The surface this binder covers is built mostly from loops, with parts of strands and a stretch of helix alongside. It offers aromatic and aliphatic side chains, a few charges and some exposed backbone. It belongs to our target, an NlpE C-terminal OB domain-containing protein from Spirosoma.

Here is the target: MKKALVFFLLIGLGACSESSQLAVQPDPLLGPVQEADGTLSDQAAVDGCGLLLSIKRNASTTDQYAVSDSSLALVKQYLVYSYAVAKLDATVRFQPTGRKKEVLCGFAGFKPFDEVLILSIKPR

We start from this helical minibinder of 69 residues: DEERLIRRFFEKLEKRPELLKEYPLFRYYYELFKDYPADAVIGFKIFLKRARKKKGKMREYYEIYKEVQ

All the structures and effects we discuss are a model's predictions, unverified by measurement. Each round makes replacements in the running best and compares the variant with it.

## Round 1: Y36P+I42T

We begin with Y36P+I42T. Predicted outcome: loss of affinity. The binder's loop residue Tyr36 becomes proline, which restricts the backbone, and Ile42 in helix 4 becomes a smaller, more polar threonine. The model places neither the start nor the variant reliably, so contacts cannot explain the loss.

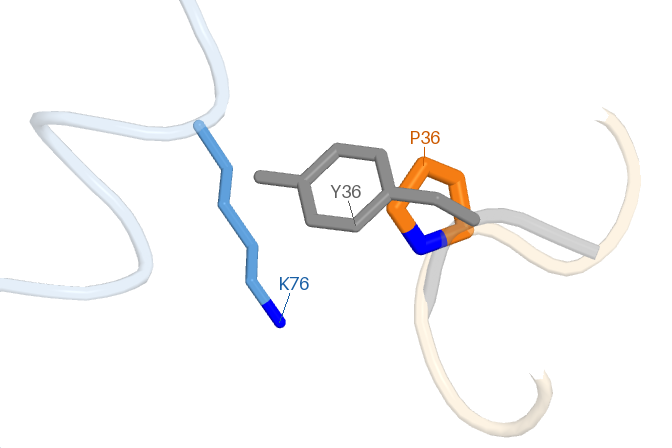
Y36P near target Lys76, with the old binder laid onto the new pose, the old side chain gray, the new one orange and the target's residues blue. Throughout, dashed lines are the polar contacts of just the one model drawn; some don't hold up in repeat predictions, and the text doesn't count them.

## Round 2: G43R

Per the model, G43R probably lowers affinity for the target. A long, charged side chain appears in helix 4 where there was none. Crowding is conceivable, but we have no dependable pose to check it against.

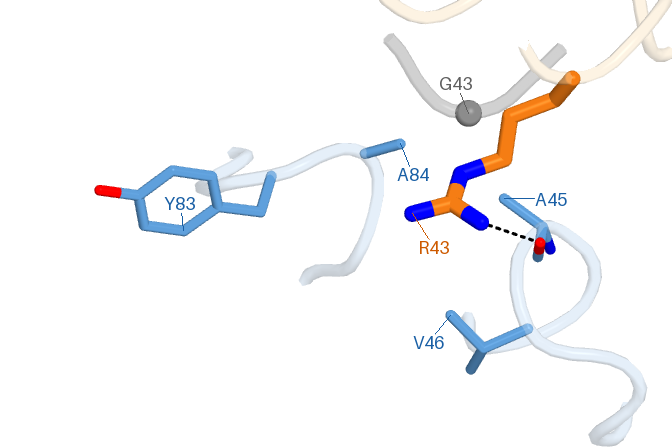
G43R with target Ala45, Val46, Tyr83 and Ala84.

## Round 3: Y28E

Set against the running best, Y28E shows inferior predicted binding. Helix 3 trades a broad aromatic surface for a negative charge. The docking remains uncertain, so we cannot tell which half of that exchange hurts.

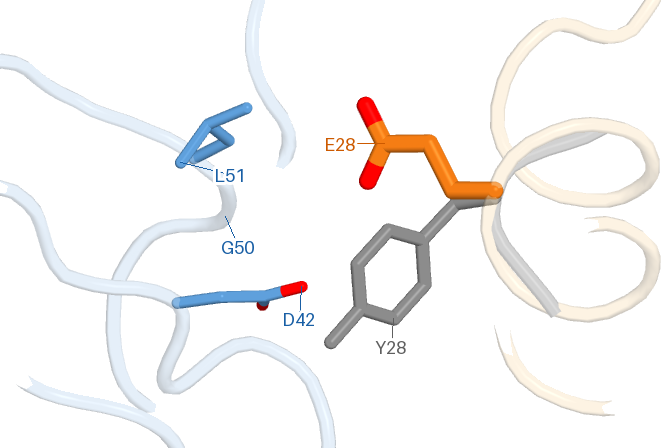
Y28E with target Asp42, Gly50 and Leu51, the old binder laid onto the new pose.

## Round 4: F47L+R50L

In the F47L+R50L variant, the modelled interaction stays about the same. Leucines replace a ring and a positive charge in helix 4, and the binder still finds no settled position. We keep the starting design.

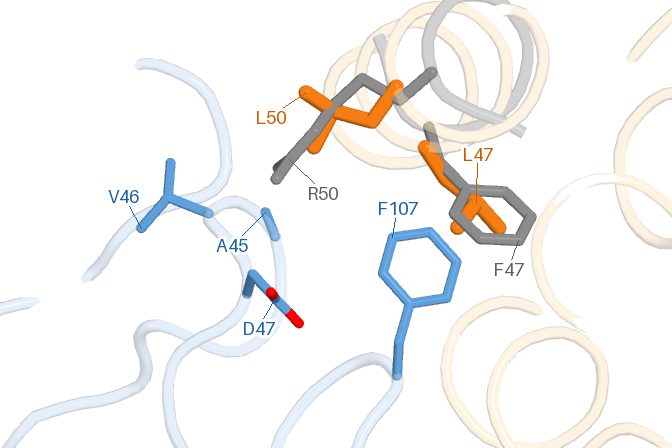
F47L+R50L with target Ala45, Val46, Asp47 and Phe107.

## Round 5: L32V

Next comes L32V, and the prediction is a loss of affinity. Valine is shorter than leucine and generally less comfortable in a helix. That might unsettle helix 3, though there are no trustworthy contacts to consult.

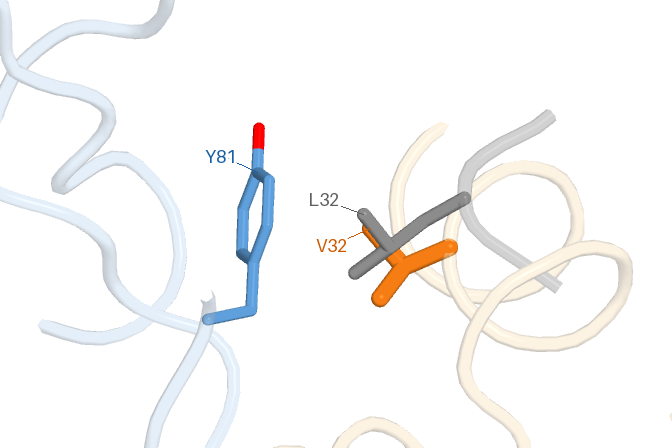
L32V beside target Tyr81.

## Round 6: D39V

The model suggests that D39V lowers affinity. A carboxylate in helix 4 gives way to a branched, nonpolar side chain. Neither version docks convincingly, so the cause stays open.

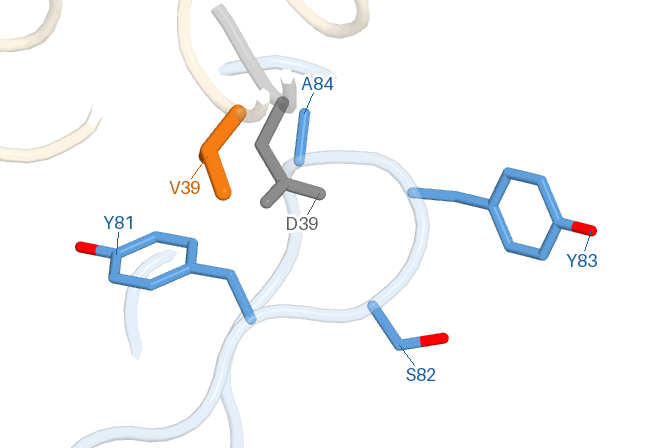
D39V with target Tyr81, Ser82, Tyr83 and Ala84.

## Round 7: L25Y

Compared with the running best, L25Y has far superior predicted binding. With leucine at this helix 3 position, the binder had no well-defined pose. Now Tyr25 rests against target Leu104 and Gly106 and hydrogen-bonds to the backbone of Gly106 and Gly109.

Glycine leaves its backbone accessible, and tyrosine brings both a flat ring to lie there and a hydroxyl that leucine lacks. That combination plausibly anchors the binder. We carry L25Y forward.

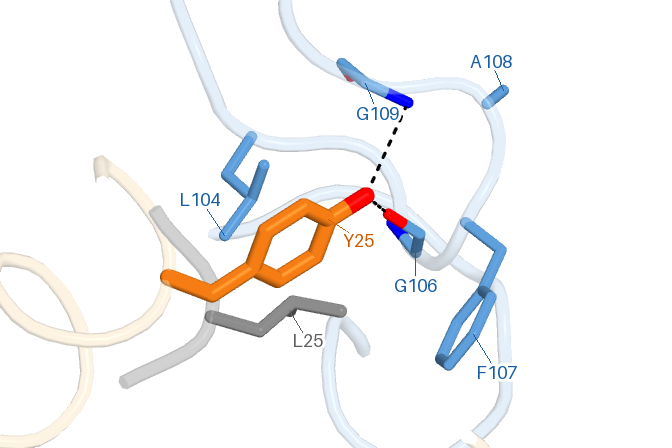
L25Y with target Leu104, Gly106, Phe107, Ala108 and Gly109.

## Round 8: P24L+Y36F

With P24L+Y36F, the computed interaction is greatly weakened. In the running best, Pro24 of helix 3 lies against target Phe110. The binder's Tyr36 meets target Lys76 and Tyr81 and hydrogen-bonds to the backbone of Leu79.

The variant no longer docks reliably. Phenylalanine lacks tyrosine's hydroxyl, and leucine lacks the compact proline ring that sits well on aromatic faces. Either change could be responsible.

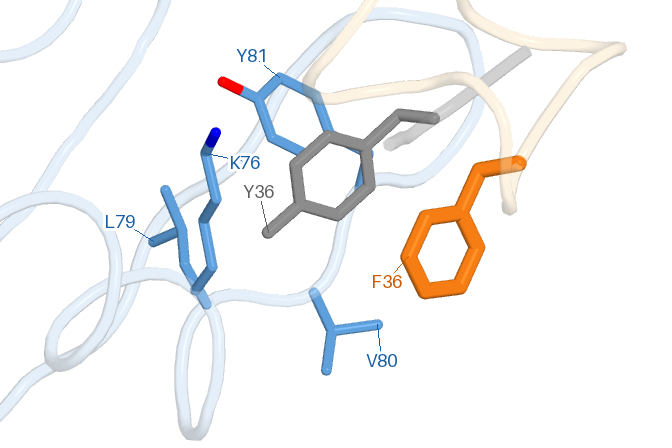
Y36F with target Lys76, Leu79, Val80 and Tyr81, the variant laid onto the earlier pose.

## Round 9: Y36L+A51G

For Y36L+A51G, the predicted outcome is a large loss of affinity. The binder's Ala51 only grazed target Phe107, but glycine may loosen helix 4. Leucine at 36, meanwhile, has no polar group to offer the backbone of target Leu79. The pose becomes uncertain, and we cannot separate the two effects.

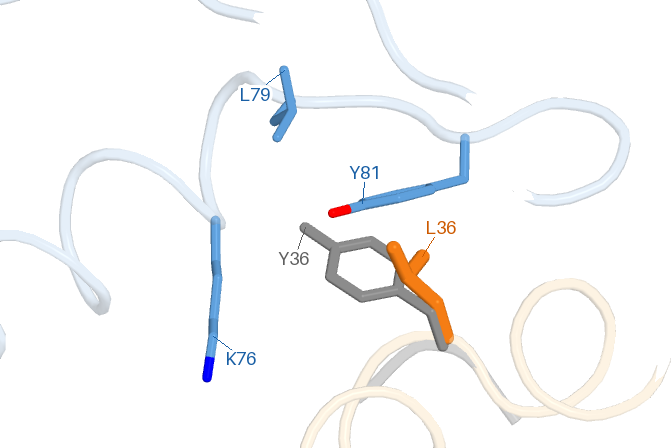
Y36L with target Lys76, Leu79 and Tyr81, the variant laid onto the earlier pose.

## Round 10: Y36R

According to the model, Y36R probably reduces affinity. Arg36 hydrogen-bonds to the backbone of target Lys76, but gives up the tyrosine's packing and its bond to Leu79.

The neighbours adjust too. Binder Leu32 moves from target Tyr81 to Lys76, and binder Phe33 takes up contact with Tyr81. Binder Asp35 stops packing against Lys76, and binder Asp39 loses its bond to the backbone of target Tyr83. The new contacts apparently fail to repay the old.

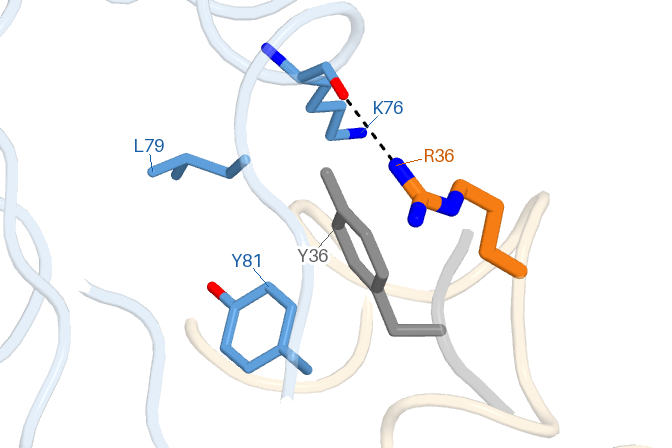
Y36R with target Lys76, Leu79 and Tyr81.

## Round 11: Y36W

We set Y36W against the running best, and its modelled binding is inferior. Tryptophan still leans on target Lys76 and Tyr81, but the hydrogen bond to the Leu79 backbone is gone. This suggests that aromatic bulk does only part of the job, and that a well-placed donor matters too.

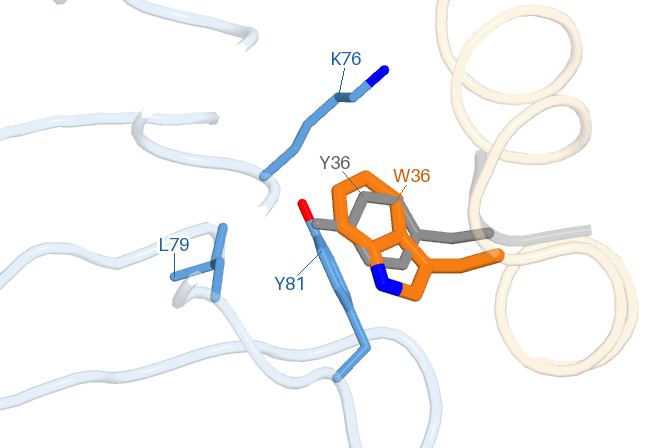
Y36W with target Lys76, Leu79 and Tyr81.

## Round 12: D39Y

In the D39Y variant, the predicted interaction is much weaker. The binder's Asp39 sat against target Tyr81 and Ala84 and hydrogen-bonded to the backbone of Tyr83 and Ala84. With tyrosine, no dependable pose remains. A short carboxylate is well suited to backbone amides in a loop, and a large ring probably cannot fit the same space.

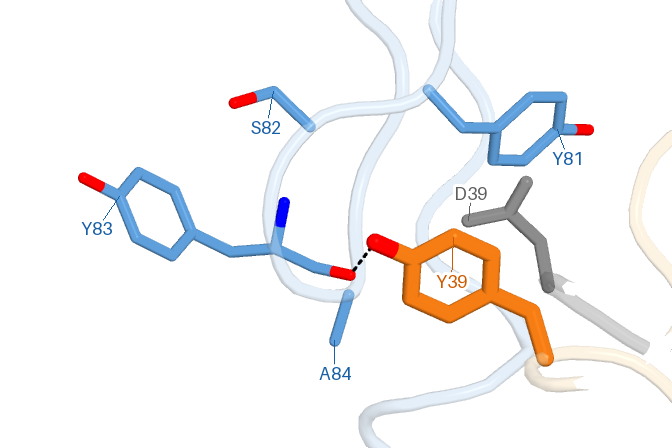
D39Y with target Tyr81, Ser82, Tyr83 and Ala84.

## Round 13: D39I+I42Y

Now take D39I+I42Y. Predicted outcome: a steep loss of affinity. Isoleucine removes the carboxylate at 39, while tyrosine enlarges position 42, where the binder nestled against target Tyr83 and Ala84. The model can no longer place the binder with confidence. This agrees with the other replacements of Asp39, although I42Y may share the blame.

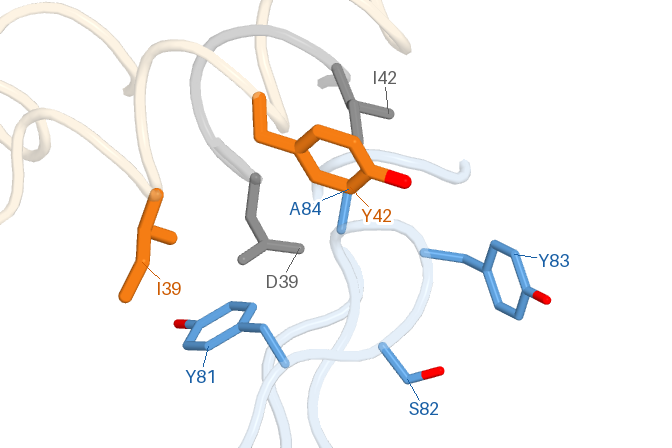
D39I+I42Y with target Tyr81, Ser82, Tyr83 and Ala84.

## Round 14: I46V

Per the model, I46V probably lowers affinity. Ile46 in helix 4 just brushes target Ala45, and valine, one carbon smaller, keeps no steady contact. Reach may matter here, though so faint a contact is a thin explanation.

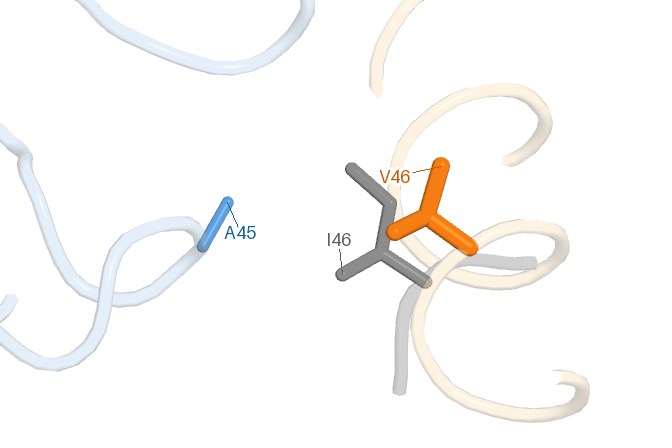
I46V beside target Ala45.

## Round 15: L32R+Y36Q

Against the running best, L32R+Y36Q is computed to bind far less well. Binder Leu32 and Tyr36 both lay against target Tyr81, and with flexible polar residues in their places the docking becomes unreliable. Losing nonpolar cover for that ring is a possible cause, but we cannot assign the loss to either replacement.

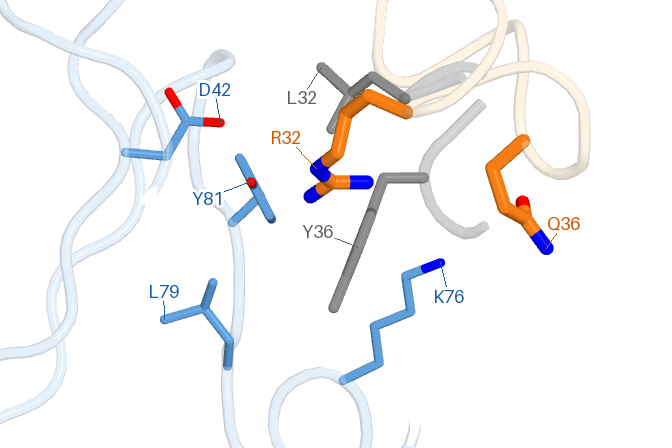
L32R+Y36Q with target Asp42, Lys76, Leu79 and Tyr81, the variant laid onto the earlier pose.

## Round 16: D35Y+Y36R

In the D35Y+Y36R variant, the predicted interaction is greatly strengthened. Asp35 in helix 3 formed a salt bridge with target Lys76. Tyr35 gives that up, lies against Leu72 as well as Lys76, and hydrogen-bonds to the lysine through its own backbone. Arg36 now does what Tyr36 did, contacting target Lys76 and Tyr81 and bonding to the Leu79 backbone.

The pose shifts. Binder Arg27 gains a salt bridge with target Glu102 and contact with Phe110. Binder Tyr25 picks up target Phe107 but loses its bond to Gly106. Also gone are binder Leu32's contact with target Tyr81 and binder Asp39's bond to target Tyr83.

Remember that Y36R alone was a predicted loss, so adding D35Y makes the difference, perhaps by seating the binder where arginine becomes useful. We have not seen D35Y by itself. Both replacements are carried forward.

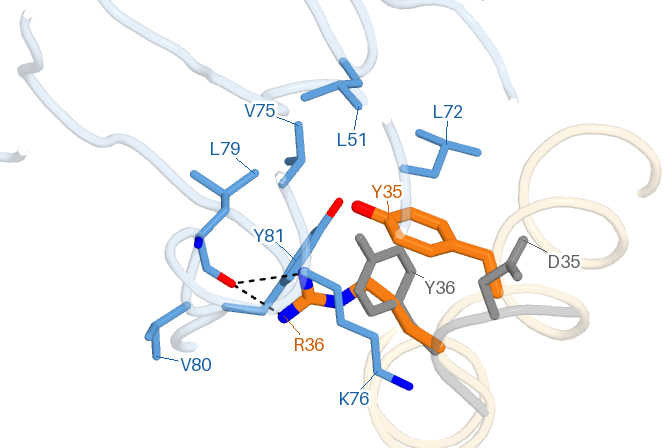
D35Y+Y36R with target Leu72, Lys76, Leu79, Tyr81 and their neighbours, the old binder laid onto the new pose.

## What this target wants

The best design overall is L25Y+D35Y+Y36R, with a confidently modelled interface and far better predicted binding than the start.

Its sequence is: DEERLIRRFFEKLEKRPELLKEYPYFRYYYELFKYRPADAVIGFKIFLKRARKKKGKMREYYEIYKEVQ

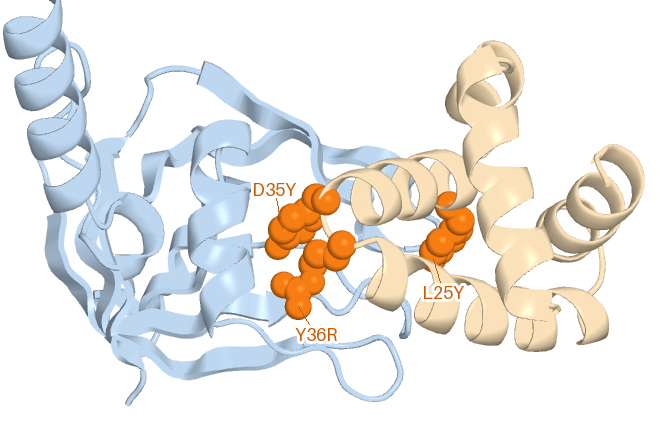
The whole final complex, with the target pale blue, the binder pale orange and the side chains that differ from the start as orange spheres.

The predictions favor a binder that holds two patches. At the first, they favor tyrosine at binder position 25, lying across target Leu104, Gly106 and Phe107. Around it, binder Pro24 and Arg27 cover target Phe110, the arginine pairs with Glu102, and binder Met58 meets Phe107. Binder Tyr28 hydrogen-bonds to target Asp42 and contacts Ala44 and Leu104.

At the second patch, they favor tyrosine at 35 against target Leu72 and Lys76. Position 36 appears to need a side chain that both packs and reaches the backbone of target Leu79, as tyrosine does beside Asp35 and arginine does beside Tyr35. Along helix 4, the preference is for aspartate at 39, beside target Tyr81, and isoleucine at 46, which ends up against target Tyr83. Binder Arg50 adds a bond to the backbone of target Ala45.

The predictions argue against nonpolar or bulky replacements at 39, glutamate at 28, and shortening 32 or 46 to valine. They also favor judging positions 35 and 36 together, since the same arginine fares so differently with a different neighbour.